# Tuning an antibody Fv against a Photorhabdus fibronectin type-III domain protein

The target is a fibronectin type-III domain-containing protein from Photorhabdus, possibly a single domain of it.

Target sequence: MAQIQINPNQATDIYNNGNILIPSYQPHLGIKNVGLAPVKVSSHWAPPFGDYTQYSVIEVPPGEVGILLPPPNLIYFFKVTATNLSGFLTAKIEMEVGTHNTPPWK

Starting Fv: VH: DVQLKQSGPGLVQPSQSLSITCTVSGFSLTSYHIHWVRQSPGKGLEWLGVIFDKGGTIYNAAFISRLTISKDNSKSQVFFKMNSLQANDTGIYYCGRSTDDYYLDYWGQGTSVTVSS VL: DIQMTQTTSSLSASLGDRVTISCRASQDAKKGVNWYQQKPDGTVKLLIYYASKLHSGVPSRFSGSGSGTDYSLTISNLEQEDIATYFCQQVGDDSLTFGGGTKLEIK

A model of the two together, with the target as the first chain:
């Protein structure tokens, strides 16, 4: 499992999945905050020719695990963004991808 | 007044476990983080880990395999347990309080630990 | 991880003197540097946080400065109670490493 680092006040996409022709179910994501900076994790979806809209958001405090639930329907474009809420510490998270029906670390 | 009081001295046989209780007063464990730091002749001050106000834990990678920090918020107690002690674990063990800025504004009195052969 | 170096392990000075204790970070600590005082009996107190901010109840003869990789603690008008070991700590990354300490003795 790779560690993802996020610079202070910055965000990075940690999951991307999309197909302009064939929509799909999206997975649960498990997020473990292994650093000292709090992290916000948000999911977004988009139709083939439209803009991303936020679907859900969670906060994952230091030393905790968060589970991000997928949308219930088929999605053309899906991304998940992790945002470091600290102004000076680098955030460190570990991510595991589950399935549409099953969260990781179960 | 803010106070962190640590359990008494630890004389530990090699390969056994060390347990220290940090009992706090003047603040709530649901509002502050509690860190553990040790001081040894060979390595000076080392940060060992933290238990957060919300209950999460982060450990120094060198200790993660043998260190457990837990707490009981209703009793205002933080528990430190480290397994498999060896002679180089001899030192003084401190608990300390912080917020999200991670400066340790109040420290316990220290617990002297000797690991005899 | 950011490593903190206090190259001076011990320092002797006279009462009333002004002393400066240095701490160097292996990379930019972004002013995330704290200073602690450890008395001979083992009690530890916070003096300075975020490089230069004086903790409540700490005498104004203590001050901190620095940025980037170079940080210092200055004690003006030394008093007998200032016999202690002084440690820096970085919070610029999450390893929270300490310097090796500088023992201050008064002659």
């Amino acid at each position: 499992m790779a560690q993802i680092q996020i610079n202070p006040n910055q965000a990075t996409d940690i999951y991307n999945n999309g197909n302009i022709l064939i929509p799909s179910y999206q997975p649960h994501l498990g997020i473990k905050n292994v650093g000292l900076a709090p992290v916000k994790v948000s999911s977004h979806w988009a139709p083939p020719f439209g803009d991303y809209t936020q679907y859900s958001v969670i906060e994952v405090p230091p030393g905790e695990v968060g589970i991000l639930l997928p949308p219930p329907n088929l999605i053309y474009f899906f991304k998940v963004t992790a945002t470091n809420l600290s102004g000076f510490l680098t955030a460190k998270i570990e991510m595991e991808v589950g399935t549409h029906n099953t969260p990781p670390w179960k | 007044d803010v106070q962190l009081k640590q359990s008494g001295p630890g004389l530990v046989q090699p390969s056994q476990s060390l347990s220290i209780t940090c009992t706090v007063s003047g603040f709530s464990l649901t509002s502050y983080h509690i860190h553990w730091v040790r001081q040894s002749p060979g390595k000076g001050l080392e940060w060992l880990g933290v238990i957060f106000d919300k209950g999460g834990t982060i450990y120094n990678a060198a200790f993660i395999s043998r260190l457990t920090i837990s707490k009981d918020n209703s009793k205002s107690q933080v528990f430190f347990k480290m397994n498999s002690l060896q002679a180089n674990d001899t030192g003084i063990y401190y608990c300390g309080r912080s917020t999200d800025d991670y400066y340790l504004d109040y420290w316990g009195q220290g617990t002297s630990v000797t690991v005899s052969s | 991880d950011i490593q903190m170096t206090q190259t001076t392990s011990s320092l002797s000075a006279s009462l009333g003197d002004r002393v400066t204790i240095s701490c160097r970070a292996s990379q930019d600590a972004k002013k995330g540097v704290n200073w602690y005082q450890q008395k001979p009996d083992g009690t530890v107190k916070l003096l300075i946080y975020y490089a230069s901010k004086l903790h409540s109840g700490v005498p104004s003869r203590f001050s901190g400065s620095g940025s980037g990789t170079d940080y210092s603690l200055t004690i003006s008008n030394l008093e007998q109670e200032d016999i202690a070991t002084y440690f820096c700590q970085q919070v610029g990354d999450d390893s929270l490493t300490f310097g090796g300490g500088t023992k201050l003795e008064i002659k």

Every structure here is computed, and the effect of each swap is inferred from the modelled interface rather than measured.

## The heavy-chain loops

What does H:F52->M, in CDR-H2, do to target engagement? (H: and L: mark the binder's heavy and light chains, target residues have no prefix, and each chain is numbered sequentially.)

Prediction: probably stronger engagement. The phenylalanine rests against target L36 and P62, while the methionine keeps only P62. Nearby, H:I58 gains contacts with target G35 and P62. A flexible, unbranched side chain may let this part of the binder settle more closely than a rigid ring allows. This design becomes the baseline.

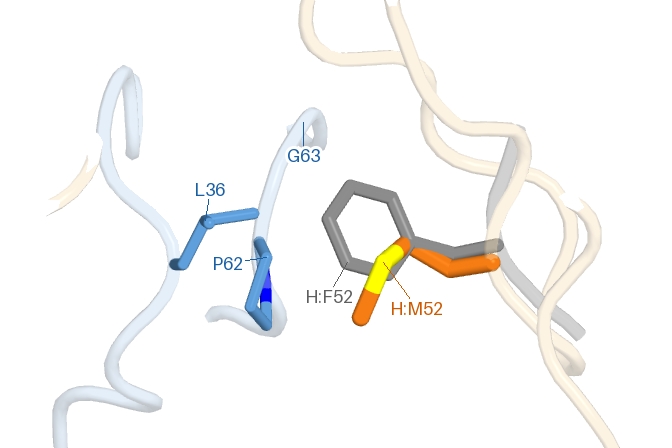
H:F52->M with target L36, P62 and G63, showing the old side chain in gray, the new one in orange and target residues in blue. Here and below, any dashes link polar atoms that lie close in one sampled model; the text follows the consensus of the predictions, so the two can differ.

Suppose H:G56->Q is introduced in the same loop. What happens to binding?

Prediction: binding decreases sharply. The glycine only grazes target P62, G63 and E64, and with glutamine the complex cannot be modelled with confidence. There may be no room for a side chain, or the loop may need backbone angles that only glycine adopts easily. The glycine stays.

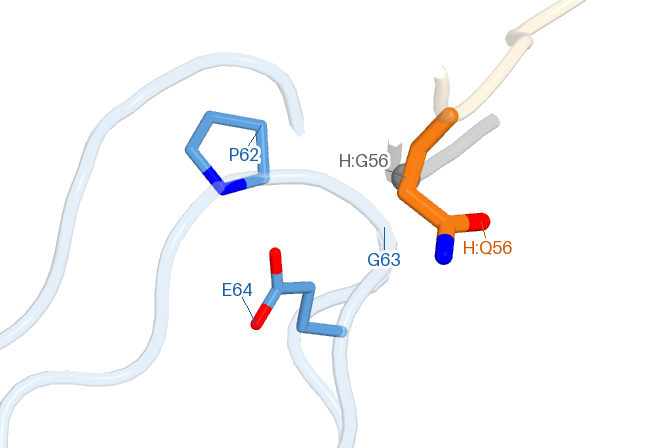
H:G56->Q beside target P62, G63 and E64.

Does the H:D100->W design, altered in CDR-H3, bind better or worse than the baseline?

Prediction: better; binding improves. The aspartate makes only faint contact with target F88, whereas the tryptophan lies against target P38 and P62. Aromatic faces stack well on proline rings, which plausibly outweighs the loss of a contact between H:K54 and target P61. The baseline now carries H:M52 and H:W100.

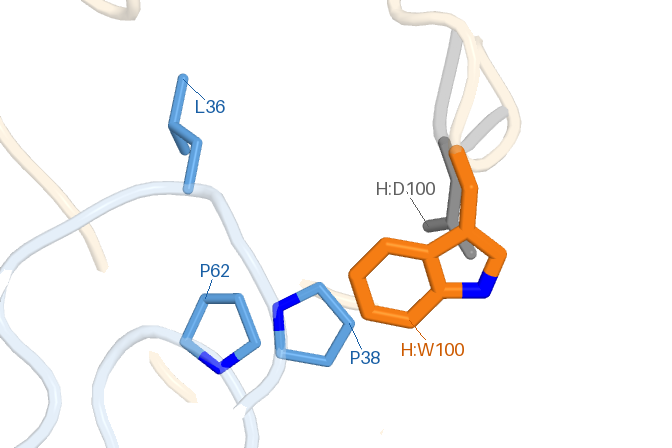
H:D100->W with target L36, P38 and P62.

How does H:Y102->W, also in CDR-H3, affect target engagement?

Prediction: probably much weaker engagement. The tyrosine hydrogen-bonds to the backbone of target L36 and presses against target L36 and L89. The tryptophan design has no reliable bound arrangement. Its wider ring and differently placed hydrogen-bond donor likely cannot do both jobs, so the baseline keeps tyrosine.

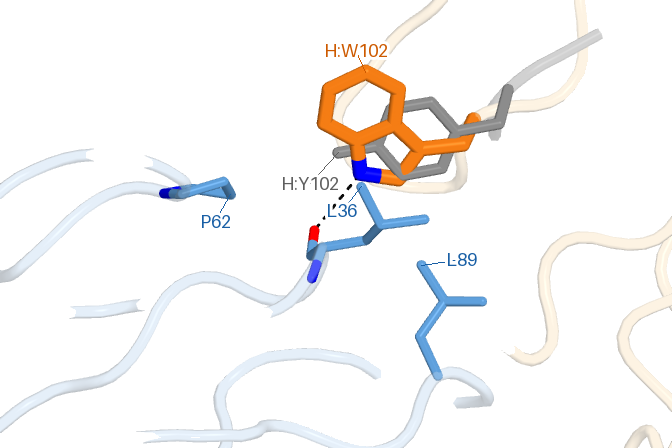
H:Y102->W with target L36, P62 and L89.

## The CDR-L3 loop

What happens to binding with L:D93->Y?

Prediction: binding decreases. The aspartate just brushes target L89. The tyrosine lies against target T90 and K92, and its backbone hydrogen-bonds to that of target L36. L:V91 also gains target L89, but L:D94 and L:L96 both lose their hold on target L36. This mix of gains and losses does not clearly explain the decline, and the swap is dropped.

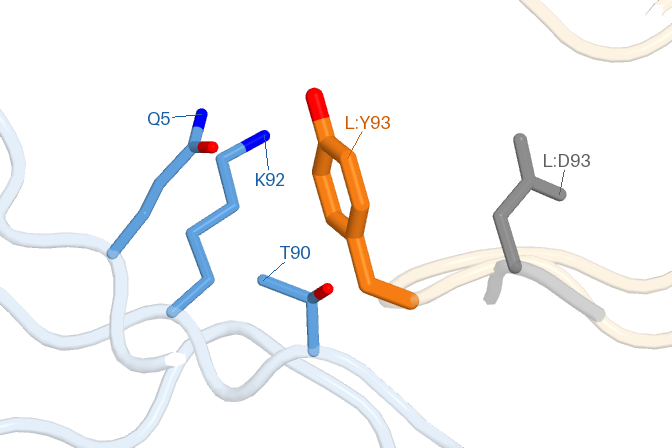
L:D93->Y with target Q5, T90 and K92, the old binder overlaid on the new pose.

Is the L:L96->H design a better or worse binder than the baseline?

Prediction: far worse; binding drops. The leucine meets target L36, one nonpolar side chain against another. Histidine leaves the binder's placement uncertain, perhaps because a flat, polar ring is a poor partner for the target's leucine. The baseline is unchanged.

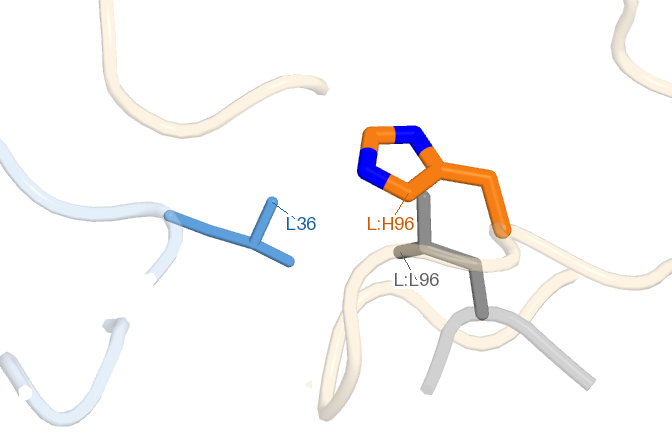
L:L96->H next to target L36.

## Across CDR-H2 and CDR-L3

With H:W100 in place, what does the reversal H:M52->F mean for engagement?

Prediction: probably much weaker engagement. Either residue contacts target P62, but with phenylalanine H:I58 loses its own contact with that proline. This suggests that methionine helps by letting a neighbor fit, and it is retained.

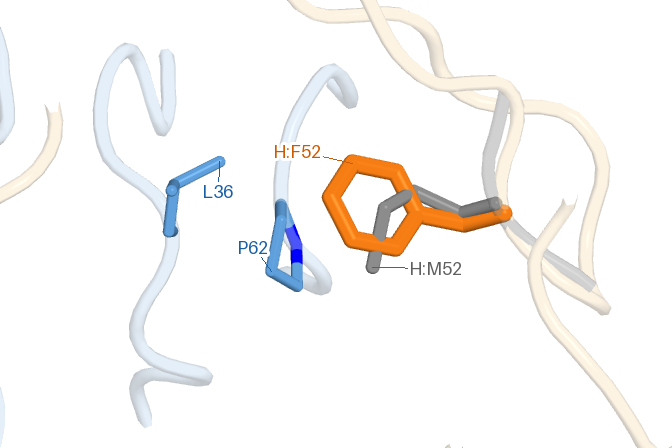
H:M52->F with target L36 and P62.

If H:T57->Y goes into CDR-H2, what happens to binding?

Prediction: binding decreases. Threonine and tyrosine both merely skim target P62 and G63, so the larger ring adds no real contact. The contacts give no reason for the loss. Threonine stays.

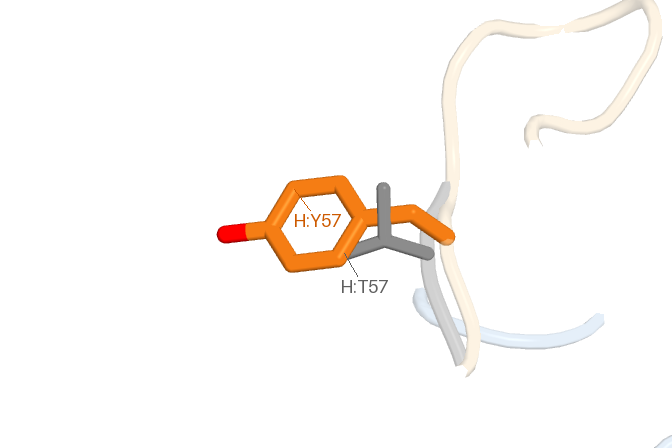
H:T57->Y, with no target residue near enough to draw.

Does H:G56->Y give better or worse binding than the baseline?

Prediction: much worse; binding drops. Glycine's light touch on target P62, G63 and E64 gives way to a complex with no dependable pose. As with glutamine, crowding or loop strain is a plausible cause, and the swap is set aside.

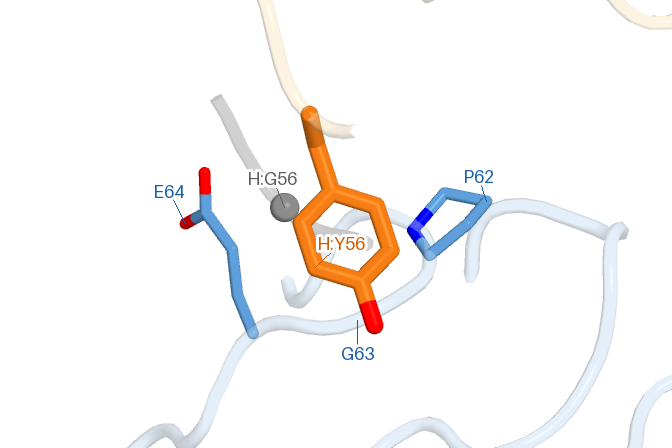
H:G56->Y beside target P62, G63 and E64.

What is the consequence of L:V91->Q, in CDR-L3, for engagement?

Prediction: probably far weaker engagement. The valine sits at the fringe of target F88 and L89, and the glutamine design cannot be placed confidently. A longer, polar side chain may suit neither the space nor these hydrophobic neighbors. Valine is kept.

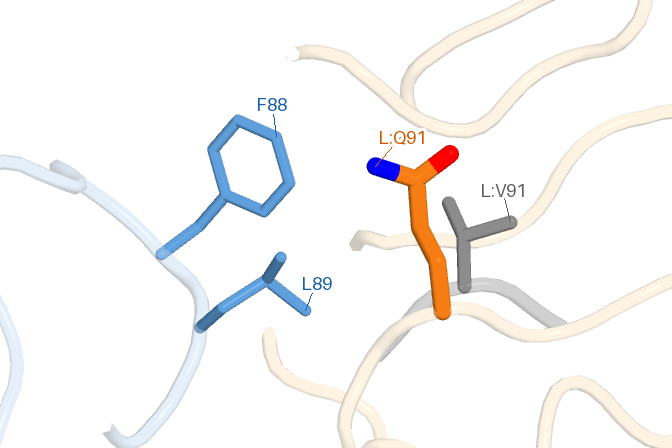
L:V91->Q with target F88 and L89.

Back in CDR-H2, what happens to binding with H:G56->W?

Prediction: binding decreases steeply. Where glycine lies lightly along target P62, G63 and E64, tryptophan yields no trustworthy pose. An amide and two aromatics have now fared alike, which points to size or backbone shape more than polarity. The baseline stands.

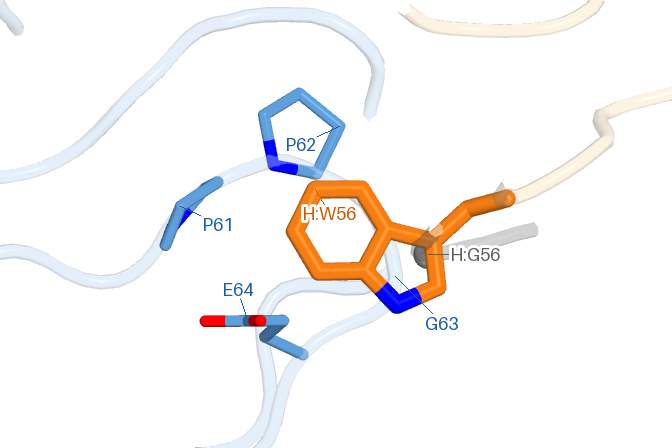
H:G56->W beside target P61, P62, G63 and E64.

Does the CDR-L3 design L:D94->K bind better or worse than the baseline?

Prediction: far worse; binding drops. The aspartate forms a salt bridge with target K92 and leans on target L36. With lysine, no convincing complex emerges. Reversing the charge likely turns an attraction into a repulsion between two lysines, and the aspartate remains.

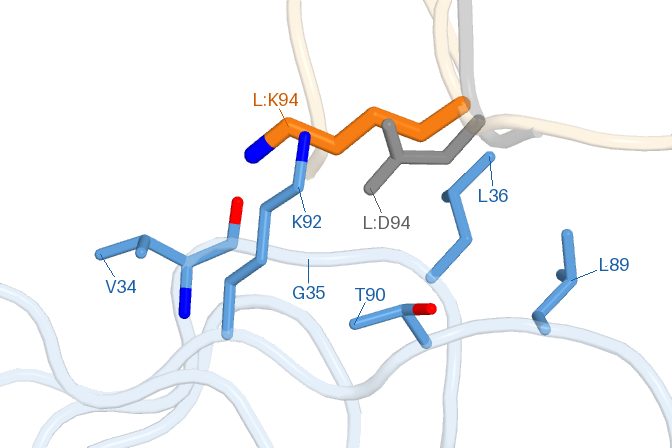
L:D94->K laid onto the earlier design's pose, with target V34, G35, L36, L89, T90 and K92.

## Around target F88 and K92

How does H:D101->N, in CDR-H3, change target engagement?

Prediction: probably much weaker engagement. Both residues only graze target F88, and L:V91 even gains a contact with that ring, so the contacts do not account for the result. Because asparagine keeps the shape but removes the charge, the charge may matter, perhaps in holding the loop's conformation. The swap is not kept.

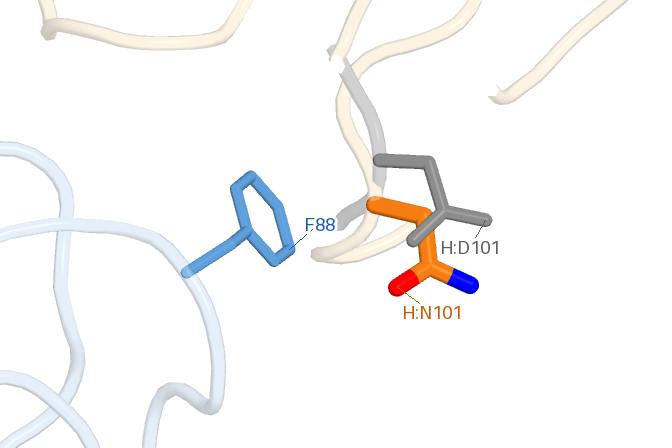
H:D101->N near target F88.

Suppose L:G32->R is introduced in CDR-L1. What happens to binding?

Prediction: binding increases. The glycine has no consistent target contact, while the arginine reaches target F88. Its long chain and flat, positively charged tip are well suited to an aromatic ring.

CDR-L3 changes its contacts too. L:V91 gains target L89, and L:D93 hydrogen-bonds to the backbones of target L36 and T90, while L:D94 and L:L96 let go of target L36. Much of this also happened with L:D93->Y, so the benefit may come from covering target F88 or from keeping aspartate at L:93. L:R32 joins H:M52 and H:W100 in the baseline.

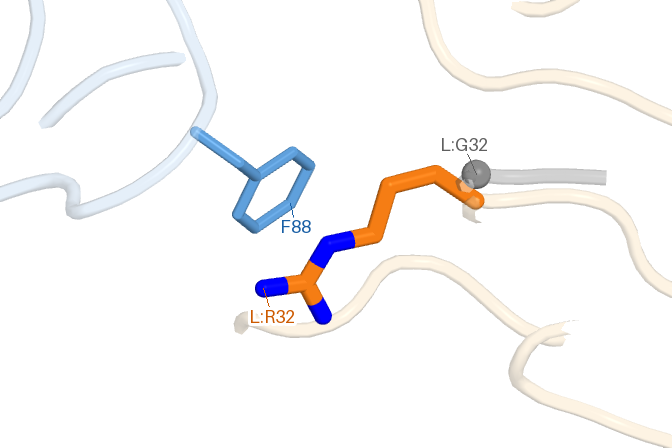
L:G32->R with target F88.

Against this baseline, does L:D94->Y bind better or worse?

Prediction: much worse; binding drops. Tyrosine still rests on target K92 but cannot form the aspartate's salt bridge, and H:I58 loses target G35. Together with the lysine design, this suggests that the position needs its negative charge. Aspartate is retained.

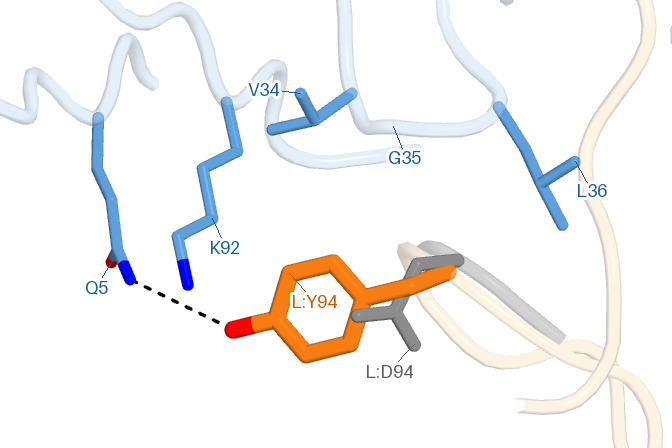
L:D94->Y with target Q5, V34, G35, L36 and K92.

What does L:A29->G, in CDR-L1, do to engagement?

Prediction: probably no real change in engagement. Neither residue is in lasting contact with the target. H:I58 again loses target G35, which implies that this contact matters little by itself. The baseline keeps alanine.

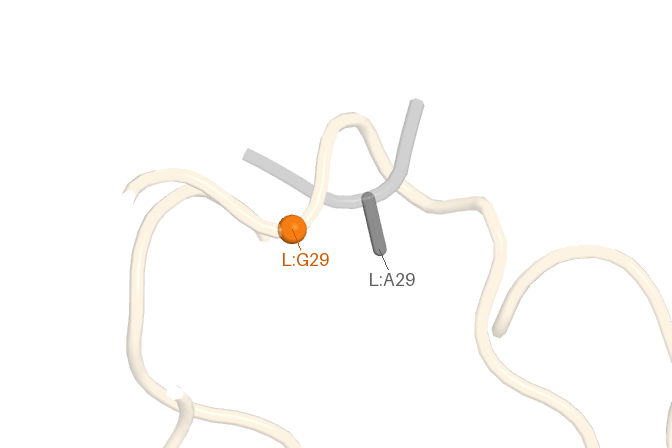
L:A29->G, with no target residue close enough to show.

What happens to binding if CDR-L3 takes L:V91->Y?

Prediction: binding decreases greatly. In this baseline the valine nestles against both target F88 and L89, but tyrosine holds only L89. Given the glutamine result as well, the site appears to fit a compact, nonpolar side chain. Valine stays.

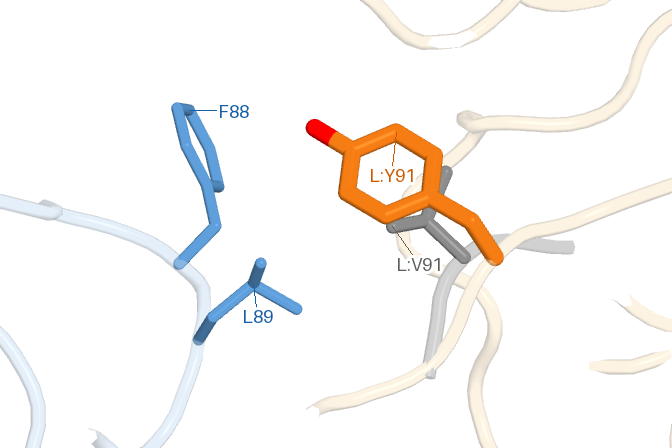
L:V91->Y with target F88 and L89.

## CDR-H2 and the target's prolines

With L:R32 now present, does H:M52->F bind better or worse than the baseline?

Prediction: worse; binding drops. Phenylalanine contacts target P62 just as methionine does, but H:I58 loses target G35 and P62, and H:W100 loses target P38. Methionine comes out ahead in all three backgrounds, probably because the rigid ring hinders its neighbors. The reversal is discarded.

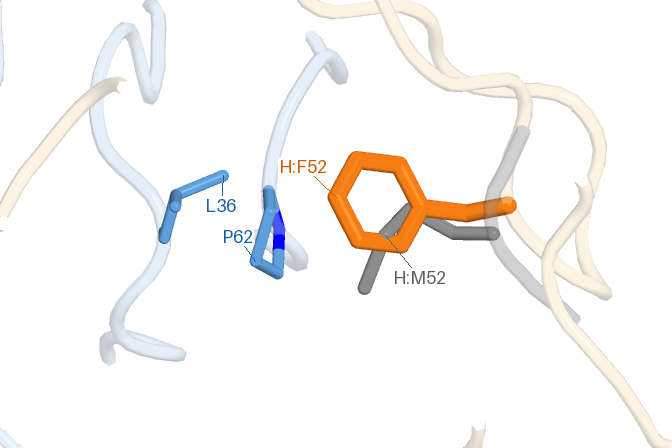
H:M52->F shown with target L36 and P62.

## What the target wants from a binder

The best design carries H:F52->M, H:D100->W and L:G32->R. It is predicted to bind far better than the starting Fv, and its interface is modelled with confidence.

Final Fv: VH: DVQLKQSGPGLVQPSQSLSITCTVSGFSLTSYHIHWVRQSPGKGLEWLGVIMDKGGTIYNAAFISRLTISKDNSKSQVFFKMNSLQANDTGIYYCGRSTWDYYLDYWGQGTSVTVSS VL: DIQMTQTTSSLSASLGDRVTISCRASQDAKKRVNWYQQKPDGTVKLLIYYASKLHSGVPSRFSGSGSGTDYSLTISNLEQEDIATYFCQQVGDDSLTFGGGTKLEIK

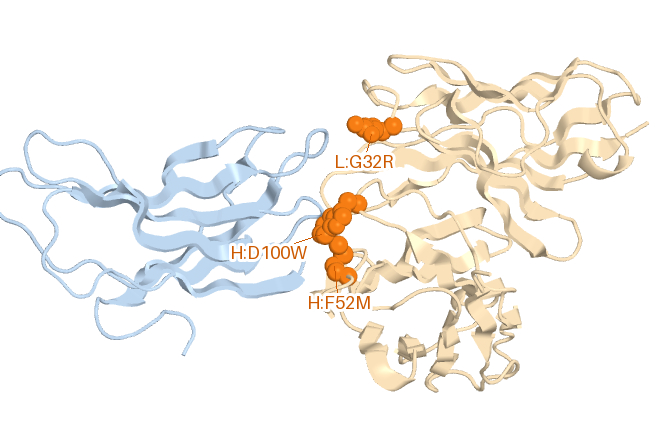
The whole final complex, with the target in pale blue, the binder in pale orange and side chains that differ from the start as orange spheres.

On the heavy chain, the predictions favor nonpolar cover for the target's prolines: a broad aromatic, H:W100, on target P38 and P62, and a flexible H:M52 beside P62. H:I58 spreads over target V34, G35, L36, P62 and G63, and H:K54 forms a salt bridge with target E59, though neither binder position was varied. Tyrosine is favored at H:102, where it combines a hydrogen bond to the target L36 backbone with contact on target L36 and L89.

On the light chain, they favor the long reach of L:R32 to target F88, a small hydrophobic L:V91 against target F88 and L89, and an acidic L:D94 opposite target K92. L:D93 adds hydrogen bonds to the target's backbone at L36 and T90.

The predictions argue against large side chains at H:G56 and L:V91, removing the negative charge of L:D94 or H:D101, and restoring phenylalanine at H:52. They also disfavor tryptophan at H:102, histidine at L:96, and tyrosine at H:57 or L:93. Added bulk is predicted to help only at H:100 and L:32, where the new side chain reaches a proline or aromatic ring on the target.